# Designing a minibinder against a VOC domain-containing protein

The target was a VOC domain-containing protein.

Target sequence: MADASGAVESQDTVRSAGPWPRGIGAVTLFVEDLTTTKDFYEAVFGLPLIFEDDVSAVFKFENTLINLLNVSEAPELIRPAAVASADSGARMQFTIEVDDVDAMCAELSRRGVELLNGPMDRPWGIRTACFRDPAGNIWEIAH

Starting binder sequence: SLTEYEISQELMQIMKDAWASASPEEREEFVRILRNVARDPYDREAVDELIEFLRDQMPGRMEDEVADFMRNQGLILQPLVWMFLYREVR

Predicted structure:
């Protein structure tokens, strides 16, 4: 079962010592509305789009690819597992470290993003805010 | 020069056209080469073998900038090869 999630990233100067030497190369997000979600990722993250076709759009963070894949393609990749419905709640959250959470929240507001929570100081010593993408994925910014 | 997006689109199209024009024997060789790159896109010999195969199969189509991208961008190359195998070859 091949997808983008097994790629190895070498742009960081630190190498892993274990059997997983380069970390997560890519994450595939199953999306119901590829066009809307792609537009969100372009407008909100401003990341380079490095590939697209009729069922996928791939964006590049510095060391990790985000593959937005139309949910129609998921059975071939993950059977016998199924993709949960978009309204099943959250099982995961992505965190992006940013220089200034409050400044980024202001920028997200200008880009039309409504925060799920924050900005706030967490009792474990960081400042965070969260938002959802159109597919229901949770993104946290932190510093 | 070409953006990463333009190169990735061009590379995928070159692979599709190479697959479409390949004999059954050439397709078997292509799959072997593609699987080696999918397993380790940082293996220089594997990536060079893919570059050479594509240049032989599609003369004049692969610019040096695309080949250089393949050698230097394993993070992007690997999922492109996986997507090609998944979509076109299975």
């Amino acid at each position: 079962m091949a997808d983008a999630s097994g790629a190895v990233e070498s742009q960081d100067t630190v190498r892993s010592a274990g059997p997983w030497p380069r970390g997560i190369g890519a994450v595939t997000l199953f999306v119901e509305d590829l066009t809307t979600t792609k537009d969100f990722y372009e407008a909100v993250f401003g990341l380079p789009l490095i590939f697209e076709d009729d069922v996928s759009a791939v964006f590049k963070f510095e060391n990790t690819l985000i593959n937005l894949l139309n949910v129609s393609e998921a059975p071939e990749l993950i059977r016998p597992a199924a993709v949960a419905s978009a309204d099943s709640g959250a099982r995961m959250q992505f965190t992006i470290e940013v220089d200034d959470v409050d400044a980024m929240c202001a920028e997200l507001s200008r880009r039309g993003v409504e925060l799920l929570n924050g900005p706030m100081d967490r009792p474990w010593g960081i400042r965070t805010a969260c938002f959802r993408d159109p597919a229901g994925n949770i993104w946290e910014i932190a510093h | 020069s070409l953006t990463e997006y333009e190169i990735s689109q061009e590379l995928m199209q070159i692979m599709k056209d190479a697959w479409a024009s390949a004999s059954p024997e050439e397709r078997e060789e292509f799959v072997r080469i593609l699987r080696n790159v999918a397993r380790d896109p940082y293996d220089r010999e594997a990536v060079d073998e893919l570059i050479e195969f594509l240049r032989d199969q599609m003369p004049g189509r692969m610019e040096d900038e695309v080949a250089d991208f393949m050698r230097n961008q394993g993070l992007i190359l690997q999922p492109l090869v996986w997507m090609f195998l998944y979509r076109e070859v299975r």

Every structure and binding effect described here was predicted by computation rather than measured.

## Around the target's F51 and D53

The first design carried M83Y, in the binder's fifth helix, and was predicted to be beneficial relative to the starting sequence. Methionine had rested against the target's F51. Tyrosine kept that contact, reached the target's D53 and S56, and hydrogen-bonded to D53, while the binder's R87 gained a salt bridge to the target's D54. A ring tipped with a hydroxyl probably suited this boundary between greasy and polar surface. The design became the current lead.

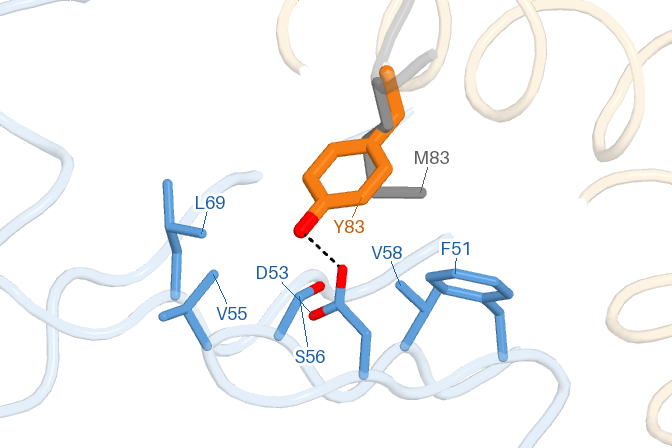
M83Y, with the old side chain in gray, the new one in orange, and target residues including F51, D53 and S56 in blue. The close-ups each come from a single predicted structure, whose polar contacts are dashed; some don't hold up in repeat predictions, and the text doesn't count them.

M12W, in the first helix, was predicted to be strongly deleterious. The binder's M12 had also leaned on the target's F51, but with tryptophan the complex could not be modelled reliably. The rigid double ring may have been too bulky for a space that accepted flexible methionine. M12 stayed.

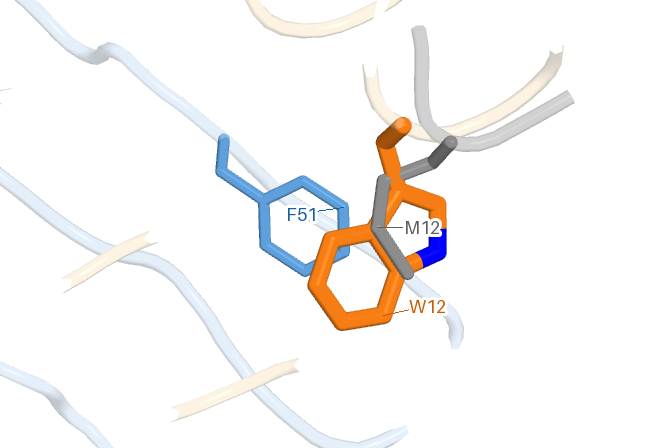
M12W beside the target's F51.

Y83R+Y86F, both in the fifth helix, was predicted to be neutral. Arginine exchanged the packing and hydrogen bond of Y83 for a salt bridge to the target's D53. Phenylalanine at 86 lost the hydrogen bond to the target's E73 but still lay against its E76 and L77, and the binder's I76 lost contact with the target's K60. The new charge pair may have offset those losses. Neither mutation was adopted from this design.

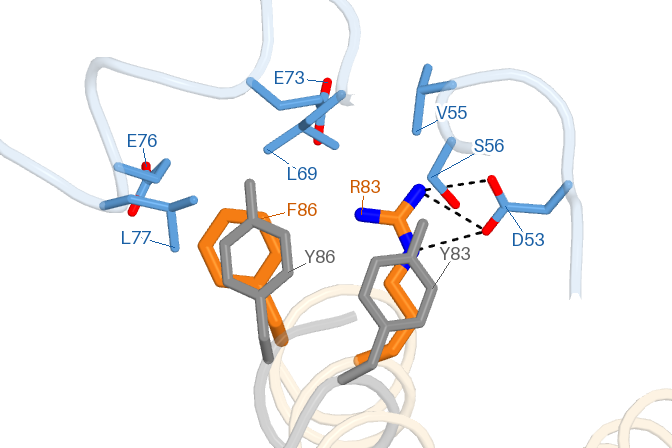
Y83R+Y86F among target residues including D53, E73, E76 and L77.

## The first helix and the target's I50 to E52 strand

Y5K+F30L came out level with the current lead by the score. In the first helix, Y5 had stretched across the target's L49 through E52, hydrogen-bonding to E52. Lysine gave up the target's F51 but kept the other neighbors and formed a salt bridge with E52, apparently a fair exchange. Position 30, in the second helix, had no lasting contact with the target as either residue. The current lead was unchanged.

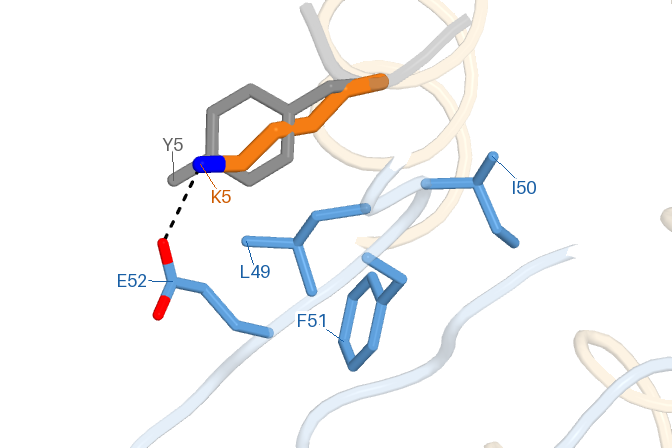
Y5K against the target's L49, I50, F51 and E52.

The next design, E4R+Y5R+I76M+Y86W, was far inferior by the score and was discarded. In the current lead, the binder's E4 formed a salt bridge with the target's K60, Y5 lay along the strand, I76 touched the target's I50 and K60, and Y86 met a target helix. No trustworthy arrangement emerged for the mutant. Placing arginines near the target's K60 could have turned attraction into repulsion, but either fifth-helix mutation might also have been responsible.

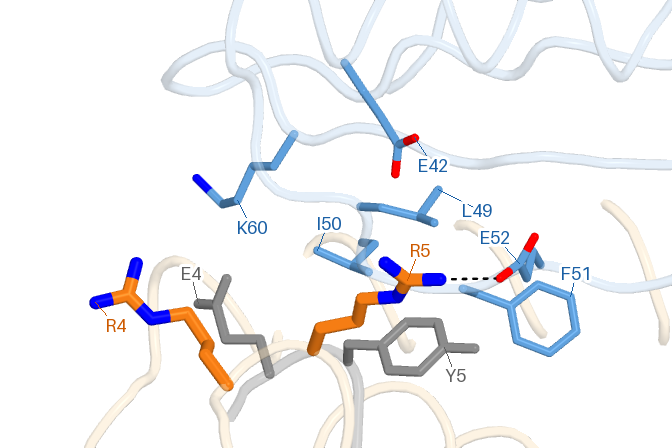
E4R+Y5R with nearby target residues including I50, E52 and K60.

## The sheet around the target's L65, and the binder's outlying positions

P79F+R90K was predicted to be strongly beneficial. Proline 79, in the fifth helix, had touched only the target's L65, whereas phenylalanine spread over its V58, L65 and N67. The binder's L75 also picked up the target's T64. At the binder's tail, lysine merely grazed the target's E76, as arginine had. P79F was thus the likelier cause, although it was not tested alone: the ring covered more of the sheet, and removing proline may have steadied the helix. Both mutations entered the current lead.

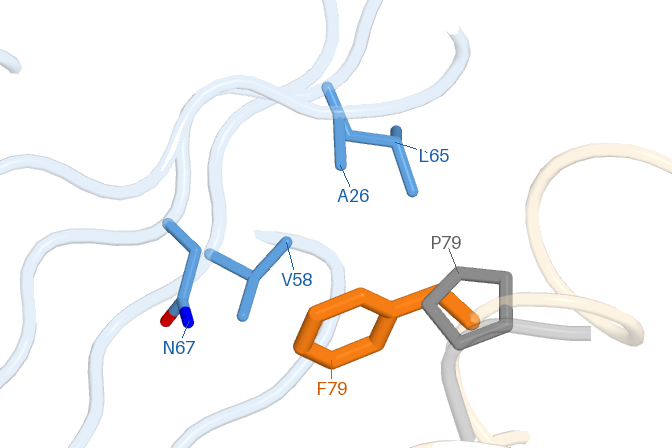
P79F over the target's A26, V58, L65 and N67.

A18V+V89A, in the first helix and the tail, was predicted to be neutral. Neither position engaged the target consistently before or after, which fit the lack of effect. The pair was not carried forward.

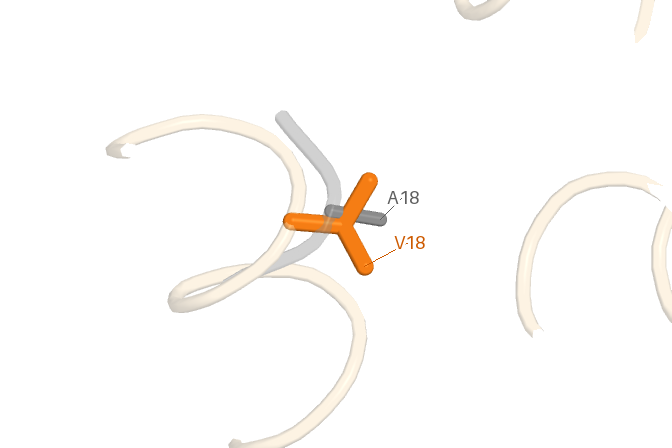
A18V, with no target residue near enough to show.

By the score, S8A+Y42D+L75E+R87K was inferior to the current lead. Alanine removed the hydrogen bond from the binder's S8 to the backbone of the target's I50, and aspartate at loop position 42 lost tyrosine's contact with the target's R22. The binder's L75 had nestled among the target's G25, N63, T64 and L65, while glutamate only brushed N63 and L65. Lysine at 87 paired with the target's E73 instead of its D53 and D54. Any of these losses could have mattered, and the design was dropped.

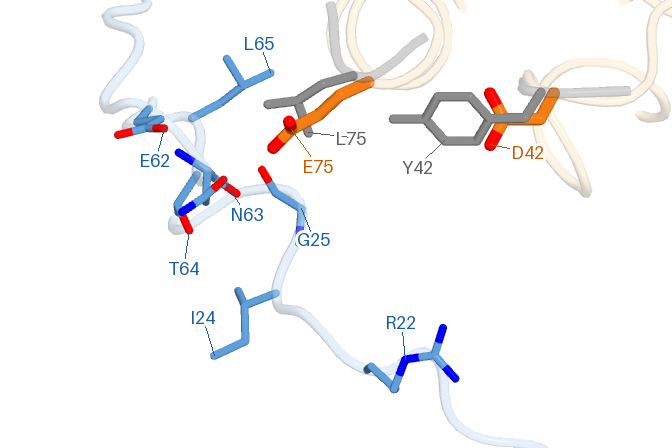
Y42D+L75E near target residues including R22, G25, N63 and L65.

V66I, in the fourth helix, was predicted to be neutral. Neither side chain made a persistent target contact, and the binder seemed to accommodate the extra carbon without benefit. Valine remained.

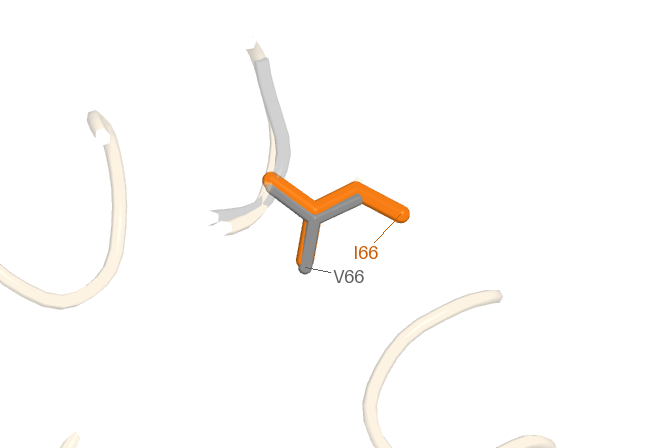
V66I, with no target residue close enough to draw.

A18V on its own tied with the current lead by the score. The larger side chain still found no regular partner on the target, and it was not taken up here.

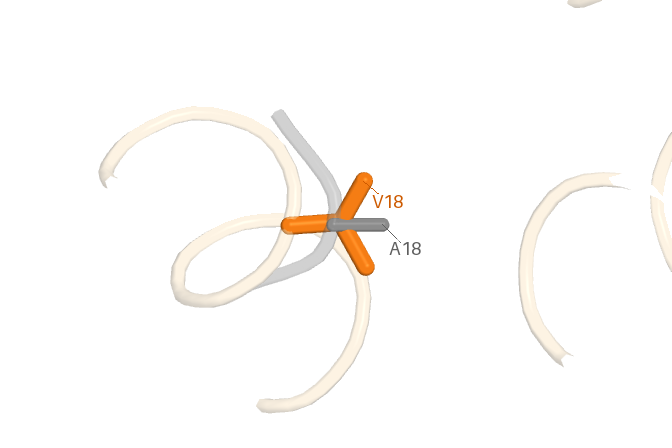
A18V in close-up, without any target residue in range.

## The target's K60 to L65 stretch

L75F+I76L, at adjacent fifth-helix positions, was predicted to be deleterious. Phenylalanine kept the target's N63, T64 and L65 but traded G25 for K60. Leucine at 76 kept the target's I50 and traded K60 for L65. The binder's Y86 even gained packing and a backbone hydrogen bond with the target's E73. The contacts did not readily explain the decline, though a poorer fit in shape was possible. L75 and I76 were retained.

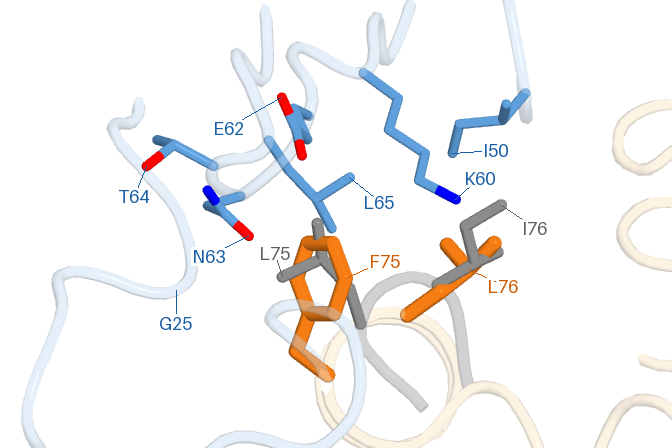
L75F+I76L among target residues including G25, I50, K60 and L65.

D40T+Y42H+L75G+Y86N was inferior by the score. The two loop mutations removed a salt bridge and packing against the target's R22. Glycine at 75 left only a faint contact with the target's L65, and asparagine at 86 scarcely reached its E76 and L77. The binder's I76 also let go of the target's K60, although R87 gained a salt bridge to the target's E73. Stripping away so much nonpolar surface plausibly outweighed that gain, and the current lead stood.

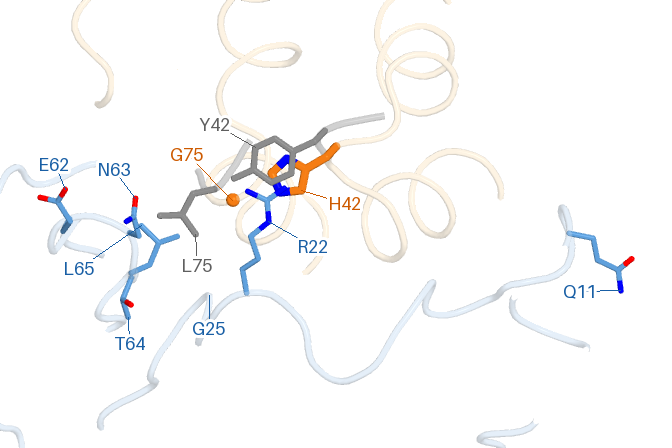
Y42H+L75G with target residues including R22, N63, T64 and L65.

Q73E, in a binder loop, was predicted to be neutral. Glutamine had only skimmed the target's K60, and glutamate formed a salt bridge with it. Charge pairs at a protein surface often yield little because water already stabilizes both partners, which may have been the case here. The current lead did not change.

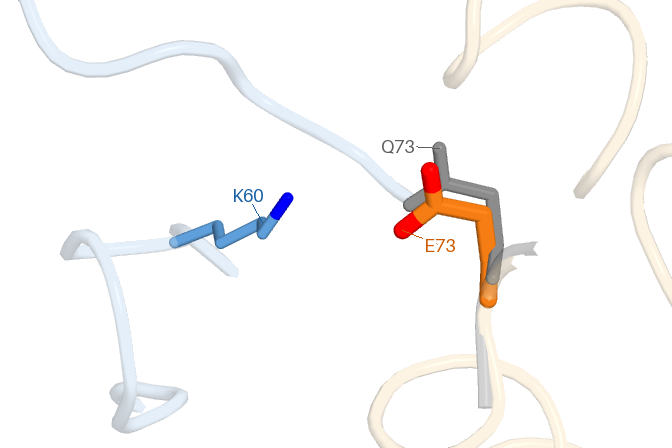
The binder's Q73E next to the target's K60.

## The two ends of the fifth helix

A18V+Q73E+Y86F+E88F was superior by the score. Phenylalanine at 86 gave up the hydrogen bond to the target's E73 but added its L69 to the contacts with E76 and L77. The binder's F88 lightly touched the target's D53, the binder's E73 only grazed the target's K60, and V18 stayed out of the interface. Elsewhere, the binder's R87 gained the target's V55 and K90 formed a salt bridge with the target's E76, while L75 lost the target's T64.

Closer packing at the end of the fifth helix was a reasonable explanation. A18V and Q73E had each been neutral alone, which pointed toward Y86F, E88F or a joint effect without isolating any of them. All four mutations joined the current lead.

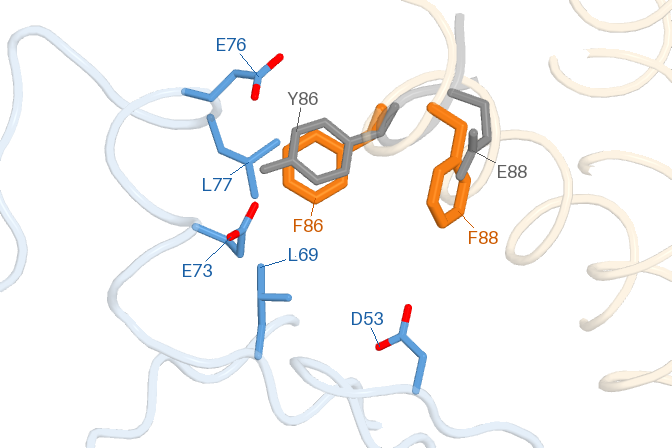
Y86F+E88F beside the target's D53, L69, E73, E76 and L77.

E4Y+S8T+Q9N+L75R was predicted to be deleterious. In the first helix, Y4 settled on the target's I50, and T8 kept the backbone hydrogen bond there while touching the target's F51. The shorter N9, however, lost glutamine's hydrogen bond to the backbone of the target's E52 and most of its hold on F51. Arginine at 75 hydrogen-bonded to the backbone of the target's N63 but left L65, and the binder's F86 lost the target's L69. These losses may have outweighed the gains, and none of the mutations was kept.

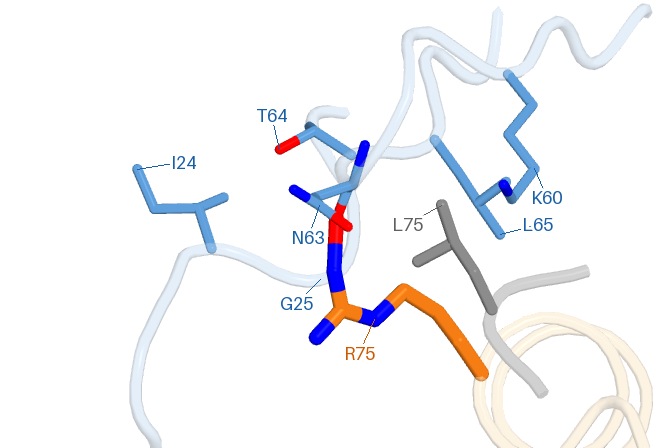
L75R among target residues including G25, N63 and L65.

With F86L+R87K, the design was inferior by the score. Leucine still met the target's E76 and L77 but no longer reached L69. Arginine had bridged to the target's D53, D54 and E73 and rested on its V55, whereas lysine kept only E73. Arginine's broad charged tip was probably better able to span this acidic cluster, though the smaller side chain at 86 could share the blame. New contacts from the binder's E73 and L75 to the target's K60 and T64, respectively, did not compensate, so F86 and R87 stayed.

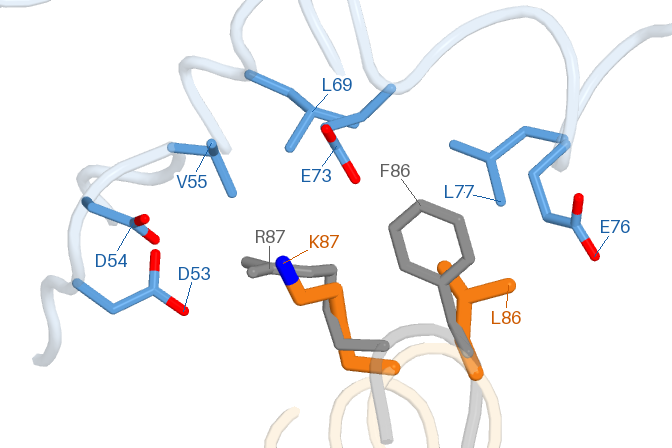
F86L+R87K facing target residues including D53, D54, L69 and E73.

E4Q+Y42E+L80Q+F86I was predicted to be deleterious. Binder positions 4 and 42 had at most marginal contacts before and after. Glutamine at 80 largely withdrew from the target's F51, and isoleucine at 86 held only the target's L77. The binder's L75 regained the target's T64, but R87 lost the target's V55 and K90 its salt bridge. Thinner hydrophobic packing along the fifth helix seemed the likeliest cause, and the design was set aside.

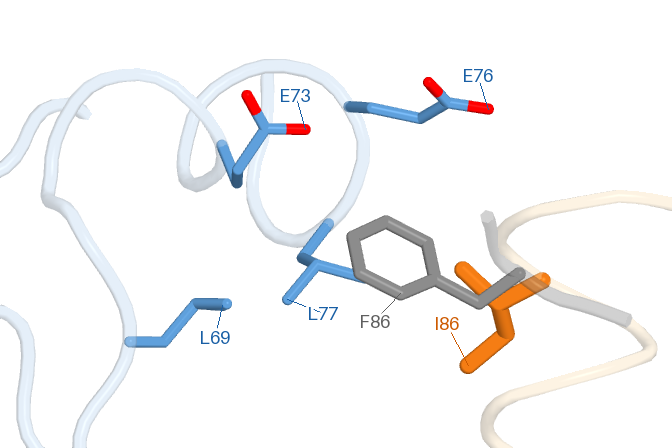
F86I near the target's L69, E73, E76 and L77.

## The whole interface

The best design overall carried A18V+Q73E+P79F+M83Y+Y86F+E88F+R90K. It was far superior to the start by the score, and its interface was predicted with confidence.

Final binder sequence: SLTEYEISQELMQIMKDVWASASPEEREEFVRILRNVARDPYDREAVDELIEFLRDQMPGRMEDEVADFMRNEGLILQFLVWYFLFRFVK

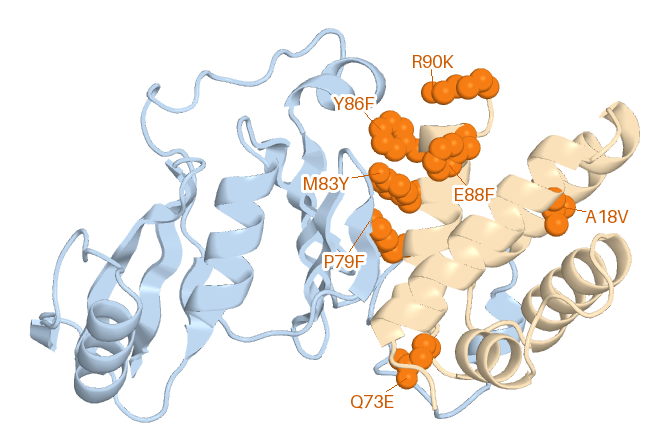
The final complex, with the target in pale blue, the binder in pale orange, and side chains that differ from the start as orange spheres.

The predictions favored a binder that surrounded the target's F51 with two helices. On the first helix, that meant M12 against the ring, S8 and Q9 hydrogen-bonding to the strand's backbone, and a long side chain at 5 able to pair with the target's E52, either tyrosine or lysine.

On the fifth helix, they favored aliphatic residues at 75, 76 and 80, phenylalanine at 79 over the target's V58, L65 and N67, and phenylalanine at 86 against its L69 and L77. Polar partners suited the acidic patch: R87 for the target's D53, D54 and E73, and a residue at 83 able to engage D53. Tyrosine there was the only gain traced to a single mutation, and arginine matched it when accompanied by Y86F.

The clearest thing to avoid was tryptophan at binder position 12. The predictions also disfavored designs that replaced L75, put lysine at 87, or used a nonaromatic residue at 86, as well as E4R+Y5R+I76M+Y86W, though all of that evidence came from combined mutations. Conservative changes away from the interface, and a lone added salt bridge to the target's K60, made little difference to predicted binding.